# Interface edits in an antibody Fv against a DUF4177 protein

The target is a DUF4177 domain-containing protein from Chloroflexota.

Target sequence: MSSSPQWEYLTVLVAPEILDYKELHPKAVNGQELQNWKKLDLNTFLGQLGANHWEMTGTISISVDESRAGTSYLFFKRIMS

Starting Fv, numbered sequentially along each chain: VH: QVQLVQSGAEVKKPGSSVKVSCKASGGSVRNDDISWVRQAPGQGLEWMGWISFYSGSANYAQKFQGRVIITADESSNTAYMELNSLKSEDTAVYYCAKERRVPSEEYDWGYVYVLDIWGQGTMVTVSS VL: DIVLTQTPLSLPVSLGDQASISCRSSQSDPLLPVRELLHWYLQKPGQSPKLLIYKGSNRASGVPDRFSGSGSGTDFTLKISRVEAEDLGVYFCSQGTLERQITFGAGTKLELK

Modelled complex:
């Protein structure tokens, strides 16, 4: 039996534009806001994470008020190299 | 130090297929990715695709989608590139190259990739 | 599709000359500056390509300091302060994407006058 792998984790905050809940964008990674996040396409961003070997492992939806409707955390893991 | 050793030169007829091997030695490549790049005589470099030894996932250049199959055998540390429906325009030297992850300065979660170590090349000649 | 335009395509030099090679990208990236995705390779006659400069300006291991890379936006330059015989060959720039696609420039042949 090989030893268990060590994992590293990445958290993506996704959010809609104000009053447009049809489109979600990657707003922040590990608490750091992305430049021009409102112009980033979520599916394209997820493809980039996949190309860098990140695997989605869970999500948490946030629903605290109207200004945060649709906001969610996406959690990813990757084998630590 | 990792070295990439490719299979020998091949002469093929139009319409046939070729499968070039790329064996890694002198180190572990199990978490590494291998790219394939070709160069027609007197021409520049053309990227064809990459494969992960770890996952077996492949990514292809659009020009070659549907004609190229890139595979990896982790147990033998060997990657393969198969090009189907060969034409005379496919006459080229085919290189494999190991990708190296380089951290991004912009984002600590990001990497960019460079073609660090190259195989010696495999000449494939397609002629009637 | 990304297009990399290298100029000149052929650069005749004398040994000891300073040489300058340009690579211009047709496309920026919304997350990363092109500099982080822009690399240079040297292919000497009869050899496989070798990584020379990565991320615009970083010399690969074993590359002499007479080689320097610079640039910003979509315009990049490789300079050789004093050309030596071992520097002759074809120089290629490359640009990656975050989806890990790769494009090469057409190459610049550095050759003796």
């Amino acid at each position: 039996m090989s030893s268990s792998p060590q994992w590293e984790y990445l958290t993506v905050l996704v959010a809609p534009e104000i009053l447009d809940y049809k489109e979600l964008h990657p707003k922040a990674v590990n608490g750091q806001e992305l430049q021009n996040w409102k112009k980033l396409d979520l599916n394209t961003f997820l493809g980039q994470l996949g190309a860098n070997h990140w695997e989605m492992t869970g999500t948490i939806s946030i629903s605290v008020d109207e200004s945060r409707a649709g906001t969610s955390y996406l959690f990813f893991k990757r084998i630590m190299s | 130090q990792v070295q990439l050793v490719q299979s020998g030169a091949e002469v093929k007829k139009p319409g046939s297929s070729v499968k070039v091997s790329c064996k890694a030695s002198g180190g572990s490549v199990r978490n590494d990715d291998i790219s394939w790049v070709r160069q027609a005589p007197g021409q520049g470099l053309e990227w064809m695709g990459w494969i992960s030894f770890y996952s077996g996932s492949a990514n292809y250049a659009q020009k070659f989608q549907g004609r190229v199959i890139i595979t990896a055998d982790e147990s033998s540390n060997t990657a393969y590139m198969e090009l189907n429906s060969l034409k005379s325009e496919d006459t080229a030297v085919y290189y494999c190259a190991k990708e190296r992850r380089v951290p991004s300065e912009e984002y600590d979660w990001g990497y960019v990739y460079v073609l660090d170590i190259w195989g010696q090349g495999t000449m494939v000649t397609v002629s009637s | 599709d990304i297009v990399l335009t290298q100029t000149p395509l052929s650069l005749p030099v004398s040994l000891g000359d300073q040489a300058s090679i340009s690579c211009r990208s047709s496309q920026s990236d919304p997350l990363l500056p092109v500099r982080e995705l822009l690399h240079w390779y040297l292919q000497k006659p009869g050899q496989s390509p070798k990584l020379l400069i990565y991320k615009g300006s970083n010399r690969a291991s074993g590359v002499p300091d007479r080689f320097s890379g610079s640039g910003s936006g979509t315009d990049f330059t490789l300079k050789i302060s004093r050309v030596e015989a071992e520097d002759l060959g074809v120089y290629f720039c490359s640009q990656g994407t975050l989806e890990r696609q790769i494009t090469f420039g057409a190459g610049t042949k550095l050759e003796l006058k």

All structures and binding effects here are computed, not measured, and may be mistaken.

Design 1. VH D33E + VL L98A is expected to reduce affinity relative to the starting Fv, which remains the parent. In the parent, VH D33 in CDR-H1 hydrogen-bonds to target H53, and VL L98 in CDR-L3 rests against target Q48. Glutamate lengthens the first side chain, while alanine removes most of the second. The edited Fv cannot be placed reliably on the target, so its contacts are unknown and neither edit can be singled out.

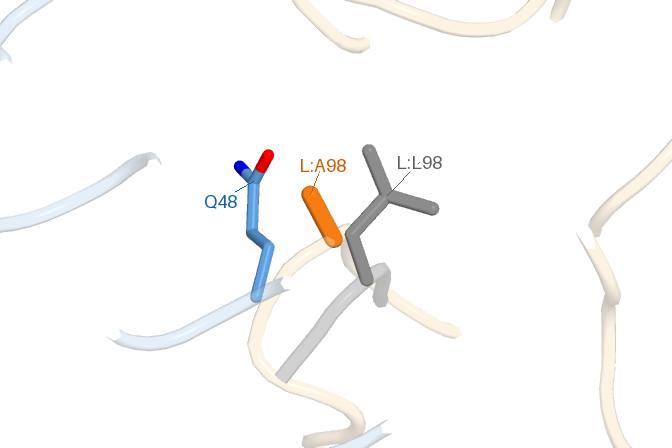
VL L98A beside target Q48, with the old side chain in gray, the new one in orange and the target residue in blue. Dashes in these pictures mark polar contacts in a single prediction; the text goes by what most predictions agree on, which may be fewer bonds.

Design 2. With VH Y107N + VL R100L, predicted affinity falls, and the parent is kept. VH Y107 in CDR-H3 lies against target L34, while VL R100 in CDR-L3 contacts target A51 and hydrogen-bonds to its backbone. Asparagine offers a leucine little nonpolar surface, and a leucine side chain cannot donate a hydrogen bond. Either change could account for the result, but no dependable binding geometry emerges to separate them.

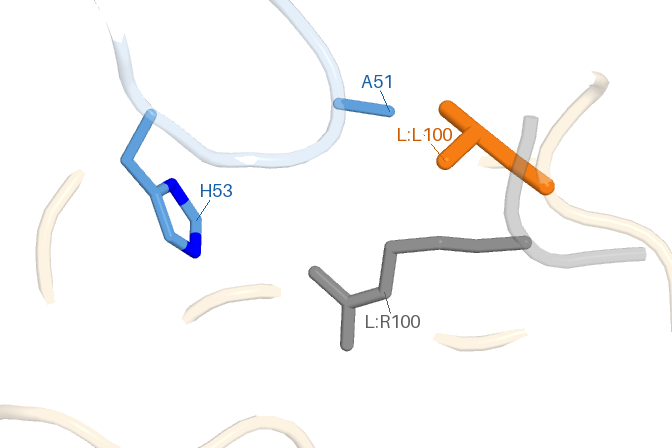
VL R100L, overlaid on the parent's pose, with target A51 and H53.

Design 3. VL L31D + VL L98V is predicted to destabilize the complex and is not carried forward. VL L31 in CDR-L1 sits in a hydrophobic patch formed by target L34, L40 and F45, and VL L98 meets target Q48. How the new design would dock is uncertain. Placing a carboxylate among nonpolar side chains is a plausible cost, although the shorter valine may also contribute.

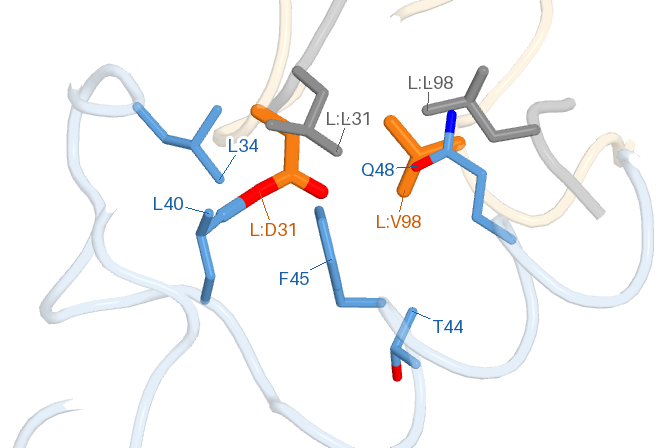
VL L31D + VL L98V with target L34, L40, T44, F45 and Q48.

Design 4. VH Y111D is expected to enhance affinity greatly, and this design becomes the parent. The CDR-H3 tyrosine lies against target R78, and the aspartate replaces that packing with a salt bridge. Elsewhere, VH W109 gains a backbone hydrogen bond to target W54, while VL P30 loses its packing with target L40. Charge pairing probably helps in this particular loop sequence, but the other shifts suggest that the seating of the loop matters too.

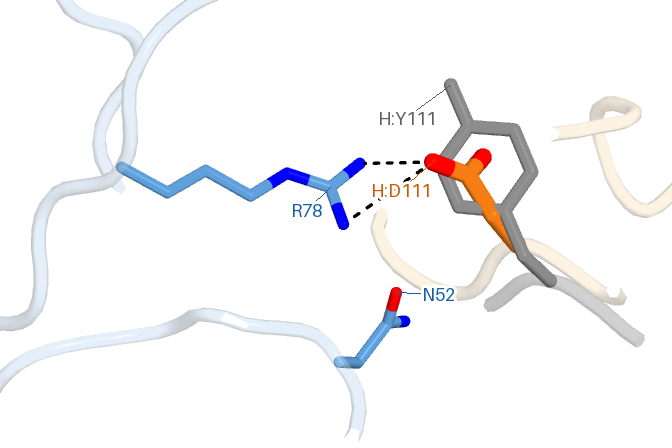
VH Y111D with target N52 and R78.

Design 5. Predicted affinity falls sharply with VH R101D, so the edit is dropped. VH R101 in CDR-H3 contacts target R78 and S81, which brings two positive charges close together. An aspartate might seem to relieve that repulsion, yet the design has no well-defined bound arrangement. The contacts do not explain this. One possibility is that another carboxylate unsettles a loop that already carries several, including VH D111.

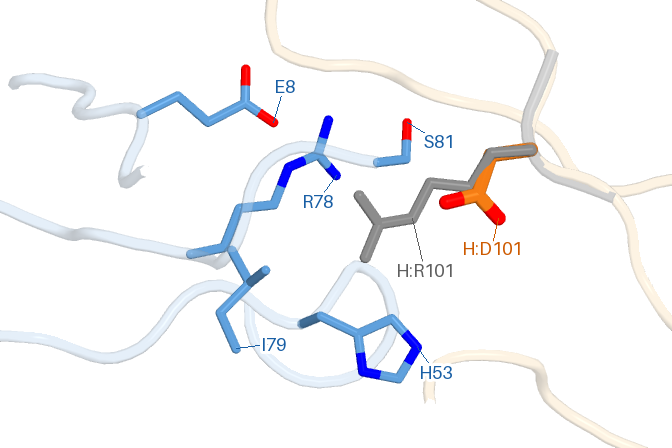
VH R101D, overlaid on the parent's pose, with target E8, H53, R78, I79 and S81.

Design 6. VL R35S is predicted to be tolerated, with essentially no change, and the parent stays. Neither arginine nor serine at this CDR-L1 position makes a persistent contact with the target. The length and charge of the side chain therefore appear to matter little to the interface.

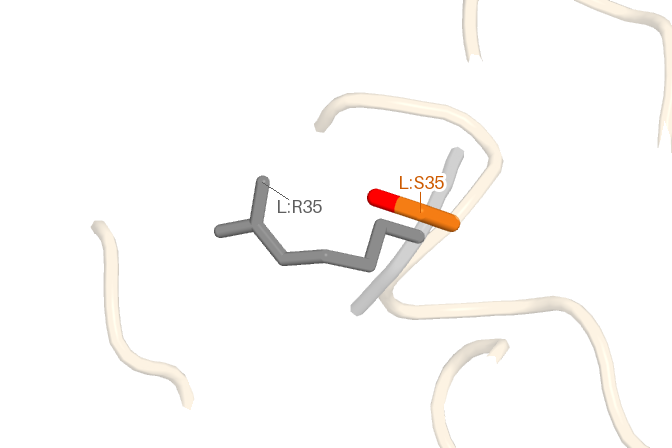
VL R35S, with no target residue near enough to be drawn.

Design 7. VH Y54V + VL P30R is expected to hurt and is set aside. VH Y54 in CDR-H2 leans on target I79, a contact that the smaller valine does not maintain. VL P30 in CDR-L1 only grazes target L40, and arginine finds no lasting partner there. Lost hydrophobic packing is a reasonable explanation, though removing the proline could also loosen CDR-L1.

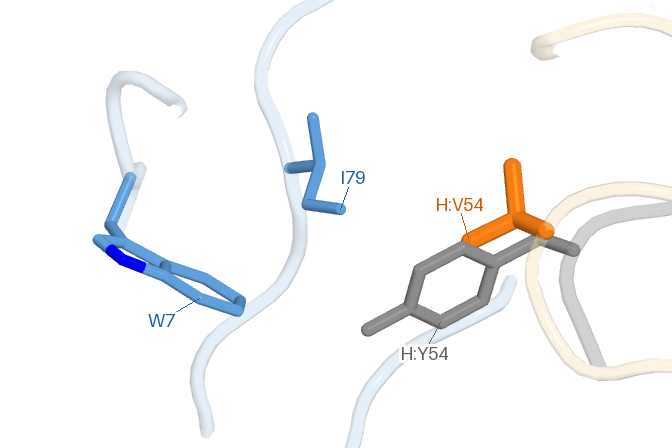
VH Y54V with target W7 and I79.

Design 8. VL R100V is predicted to be highly damaging, and the parent is retained. The arginine lies against target A51 and hydrogen-bonds to both the A51 backbone and target H53. With valine, the Fv takes up no reliable position on the target. Because this edit stands alone, the loss can be assigned to this position, which probably needs the reach and hydrogen-bond donors that valine, like the leucine of design 2, lacks.

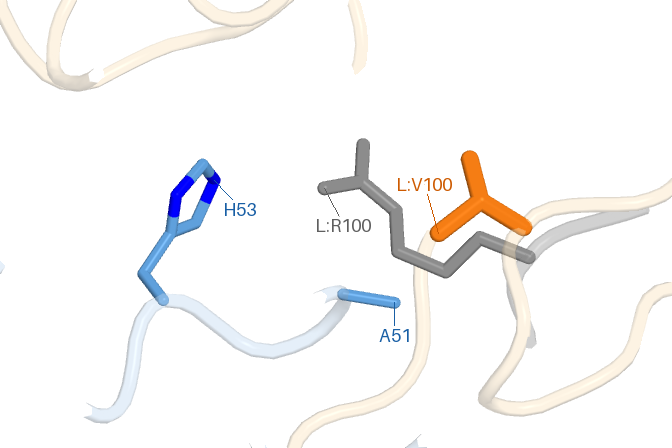
VL R100V, overlaid on the parent's pose, with target A51 and H53.

Design 9. VH Y113L is expected to reduce affinity substantially and is not kept. This CDR-H3 tyrosine both presses against target N52 and hydrogen-bonds to it. Leucine remains hydrophobic but has neither a flat ring nor a polar group. The modelled complex is too uncertain to show new contacts, so it is unclear whether the ring, the hydroxyl or their support for the loop matters most.

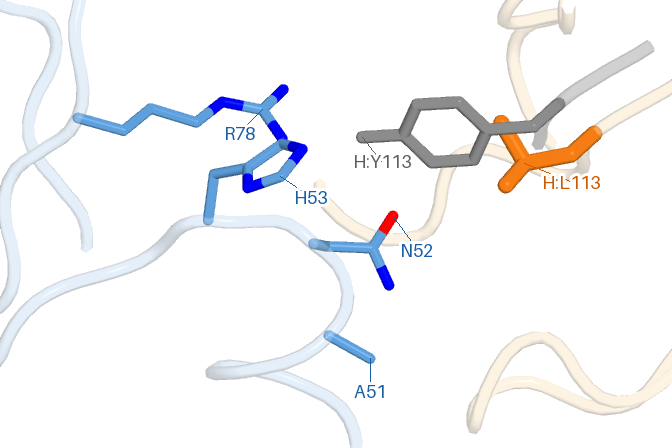
VH Y113L with target A51, N52, H53 and R78.

Design 10. VH D108M + VH Y113W + VL L98V lowers predicted affinity, leaving the parent in place. In CDR-H3, VH M108 reaches target Q32, where the aspartate has no stable contact. VH W113 keeps the hydrogen bond to target N52 but shifts its packing to target H53. VL V98 still meets target Q48 and adds a backbone hydrogen bond to target N52. Meanwhile, VL L31 loses contact with target F45. That hydrophobic loss may outweigh the additions, although no single edit can be held responsible.

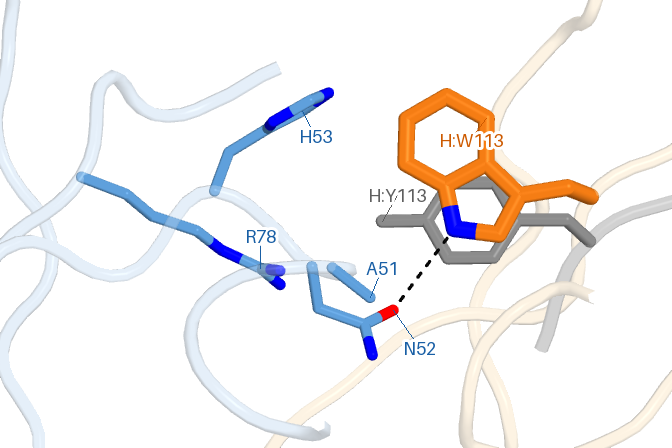
VH Y113W with target A51, N52, H53 and R78.

Design 11. VH D33E + VH D108P is predicted to destabilize the complex strongly, and the parent is unchanged. VH E33 preserves the hydrogen bond to target H53 and also packs against it, while VH P108 makes no persistent target contact. VH W109 gains contact with target L34, and VH D111 gains a backbone hydrogen bond to target N52. However, VH W50 in CDR-H2 comes away from target H53, and VH Y113 loses its hydrogen bond to target N52. These mixed changes do not readily explain so large a drop.

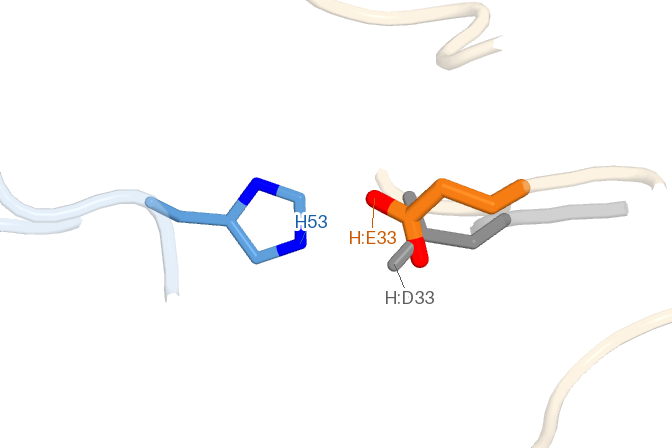
VH D33E with target H53.

Design 12. VH N31W leaves predicted affinity about level and is not adopted. The CDR-H1 asparagine only brushes target I79, whereas tryptophan lies against both target P5 and I79. The added surface brings no evident benefit, perhaps because it only offsets the cost of holding a bulky side chain at the edge of the site.

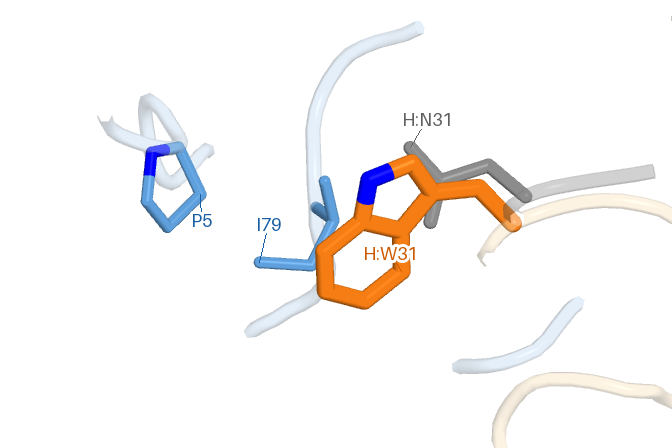
VH N31W with target P5 and I79.

Design 13. With VH D108P + VH G110L, predicted affinity rises, and both CDR-H3 edits pass into the new parent. VH P108 has no lasting target contact, and VH L110, like the glycine, only skims target N52. The changes occur around them: VH R101 gains packing with target H53, VH W109 reaches target L34, and VH D111 forms a backbone hydrogen bond to target N52, while VH Y113 loses its own bond to that residue. Adding proline and removing glycine both restrict the backbone, which may favor a bound loop shape. Since proline also appears in design 11, any benefit from it seems to depend on the accompanying edit.

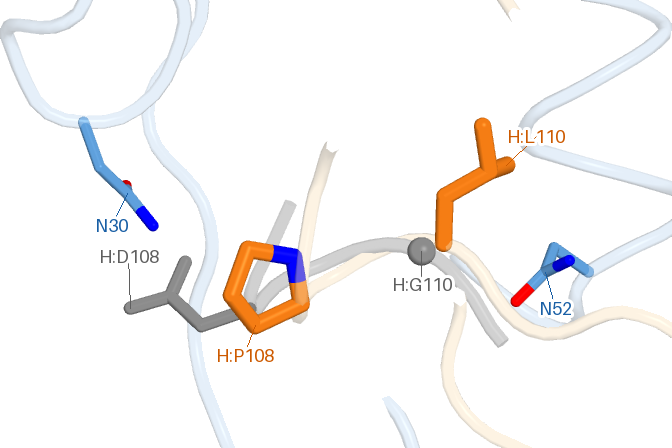
VH D108P + VH G110L with target N30 and N52.

Design 14. VH D33E + VH S57A + VH R101P is predicted to be advantageous and becomes the parent. VH E33 keeps the hydrogen bond to target H53, although VH W50 again loses its packing there. VH position 57 in CDR-H2 has no stable target contact before or after. VH P101 gives up the arginine's contact with target H53 but removes a positive charge near target R78. Relieving that repulsion without adding an acid, unlike design 5, may explain the gain, but the edits are not tested separately.

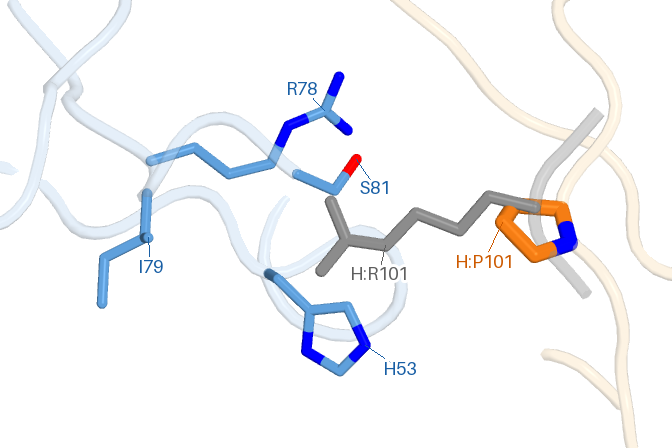
VH R101P with target H53, R78, I79 and S81.

Design 15. VH D111Y, which restores the starting residue, is expected to make little difference, and the parent keeps its aspartate. Tyrosine retains the backbone hydrogen bond to target N52 and exchanges the salt bridge with target R78 for packing. VH W109 also gains a backbone hydrogen bond to target R78. The contrast with design 4 suggests that the value of aspartate depends on context: it may matter more when VH R101 is nearby, or when the loop is less constrained.

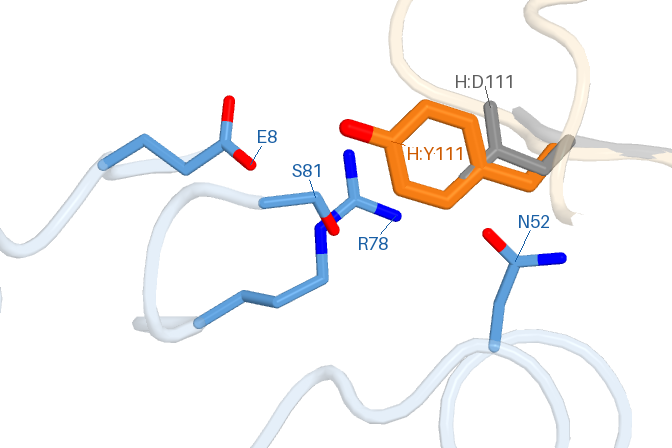
VH D111Y with target E8, N52, R78 and S81.

Design 14 is the best overall, with a confidently modelled interface and a predicted affinity far above that of the starting Fv. It carries VH D33E + S57A + R101P + D108P + G110L + Y111D, and its VL is unchanged.

Final sequence: VH: QVQLVQSGAEVKKPGSSVKVSCKASGGSVRNDEISWVRQAPGQGLEWMGWISFYSGAANYAQKFQGRVIITADESSNTAYMELNSLKSEDTAVYYCAKERPVPSEEYPWLDVYVLDIWGQGTMVTVSS VL: DIVLTQTPLSLPVSLGDQASISCRSSQSDPLLPVRELLHWYLQKPGQSPKLLIYKGSNRASGVPDRFSGSGSGTDFTLKISRVEAEDLGVYFCSQGTLERQITFGAGTKLELK

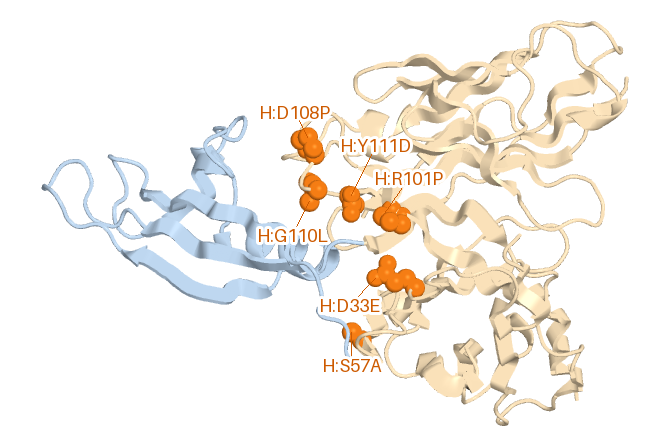
The final complex, with the target in pale blue, the Fv in pale orange and the side chains that differ from the start as orange spheres.

For this target, the predictions favor large nonpolar side chains over its hydrophobic patch. VH W109, which is never edited, covers target L10, V29, L34, F45 and L49 and makes a backbone hydrogen bond to target W54. VL L31 joins it on target L34 and F45, while VH Y107 lies against target Q32 and L34 and hydrogen-bonds to the Q35 backbone.

Beside that patch, they favor polar partners of suitable reach. The clearest case is VL R100, which bonds to target A51 and H53. An acidic residue at VH 33 also bonds to target H53, and VL L98 and E99 engage target Q48. VH L110 rests on target N52 in the final model, and target R78 accepts either aspartate or tyrosine at VH 111 in the final loop. A more constrained CDR-H3 appears to be favored, although the evidence comes from combined edits.

The predictions argue against aliphatic replacements for VL R100, leucine at VH 113 and aspartate at VH 101. Less directly, they disfavor a charge at VL 31 and smaller residues in place of VH Y54 or Y107. Extra contacts alone, as with tryptophan at VH 31, do not guarantee higher predicted affinity.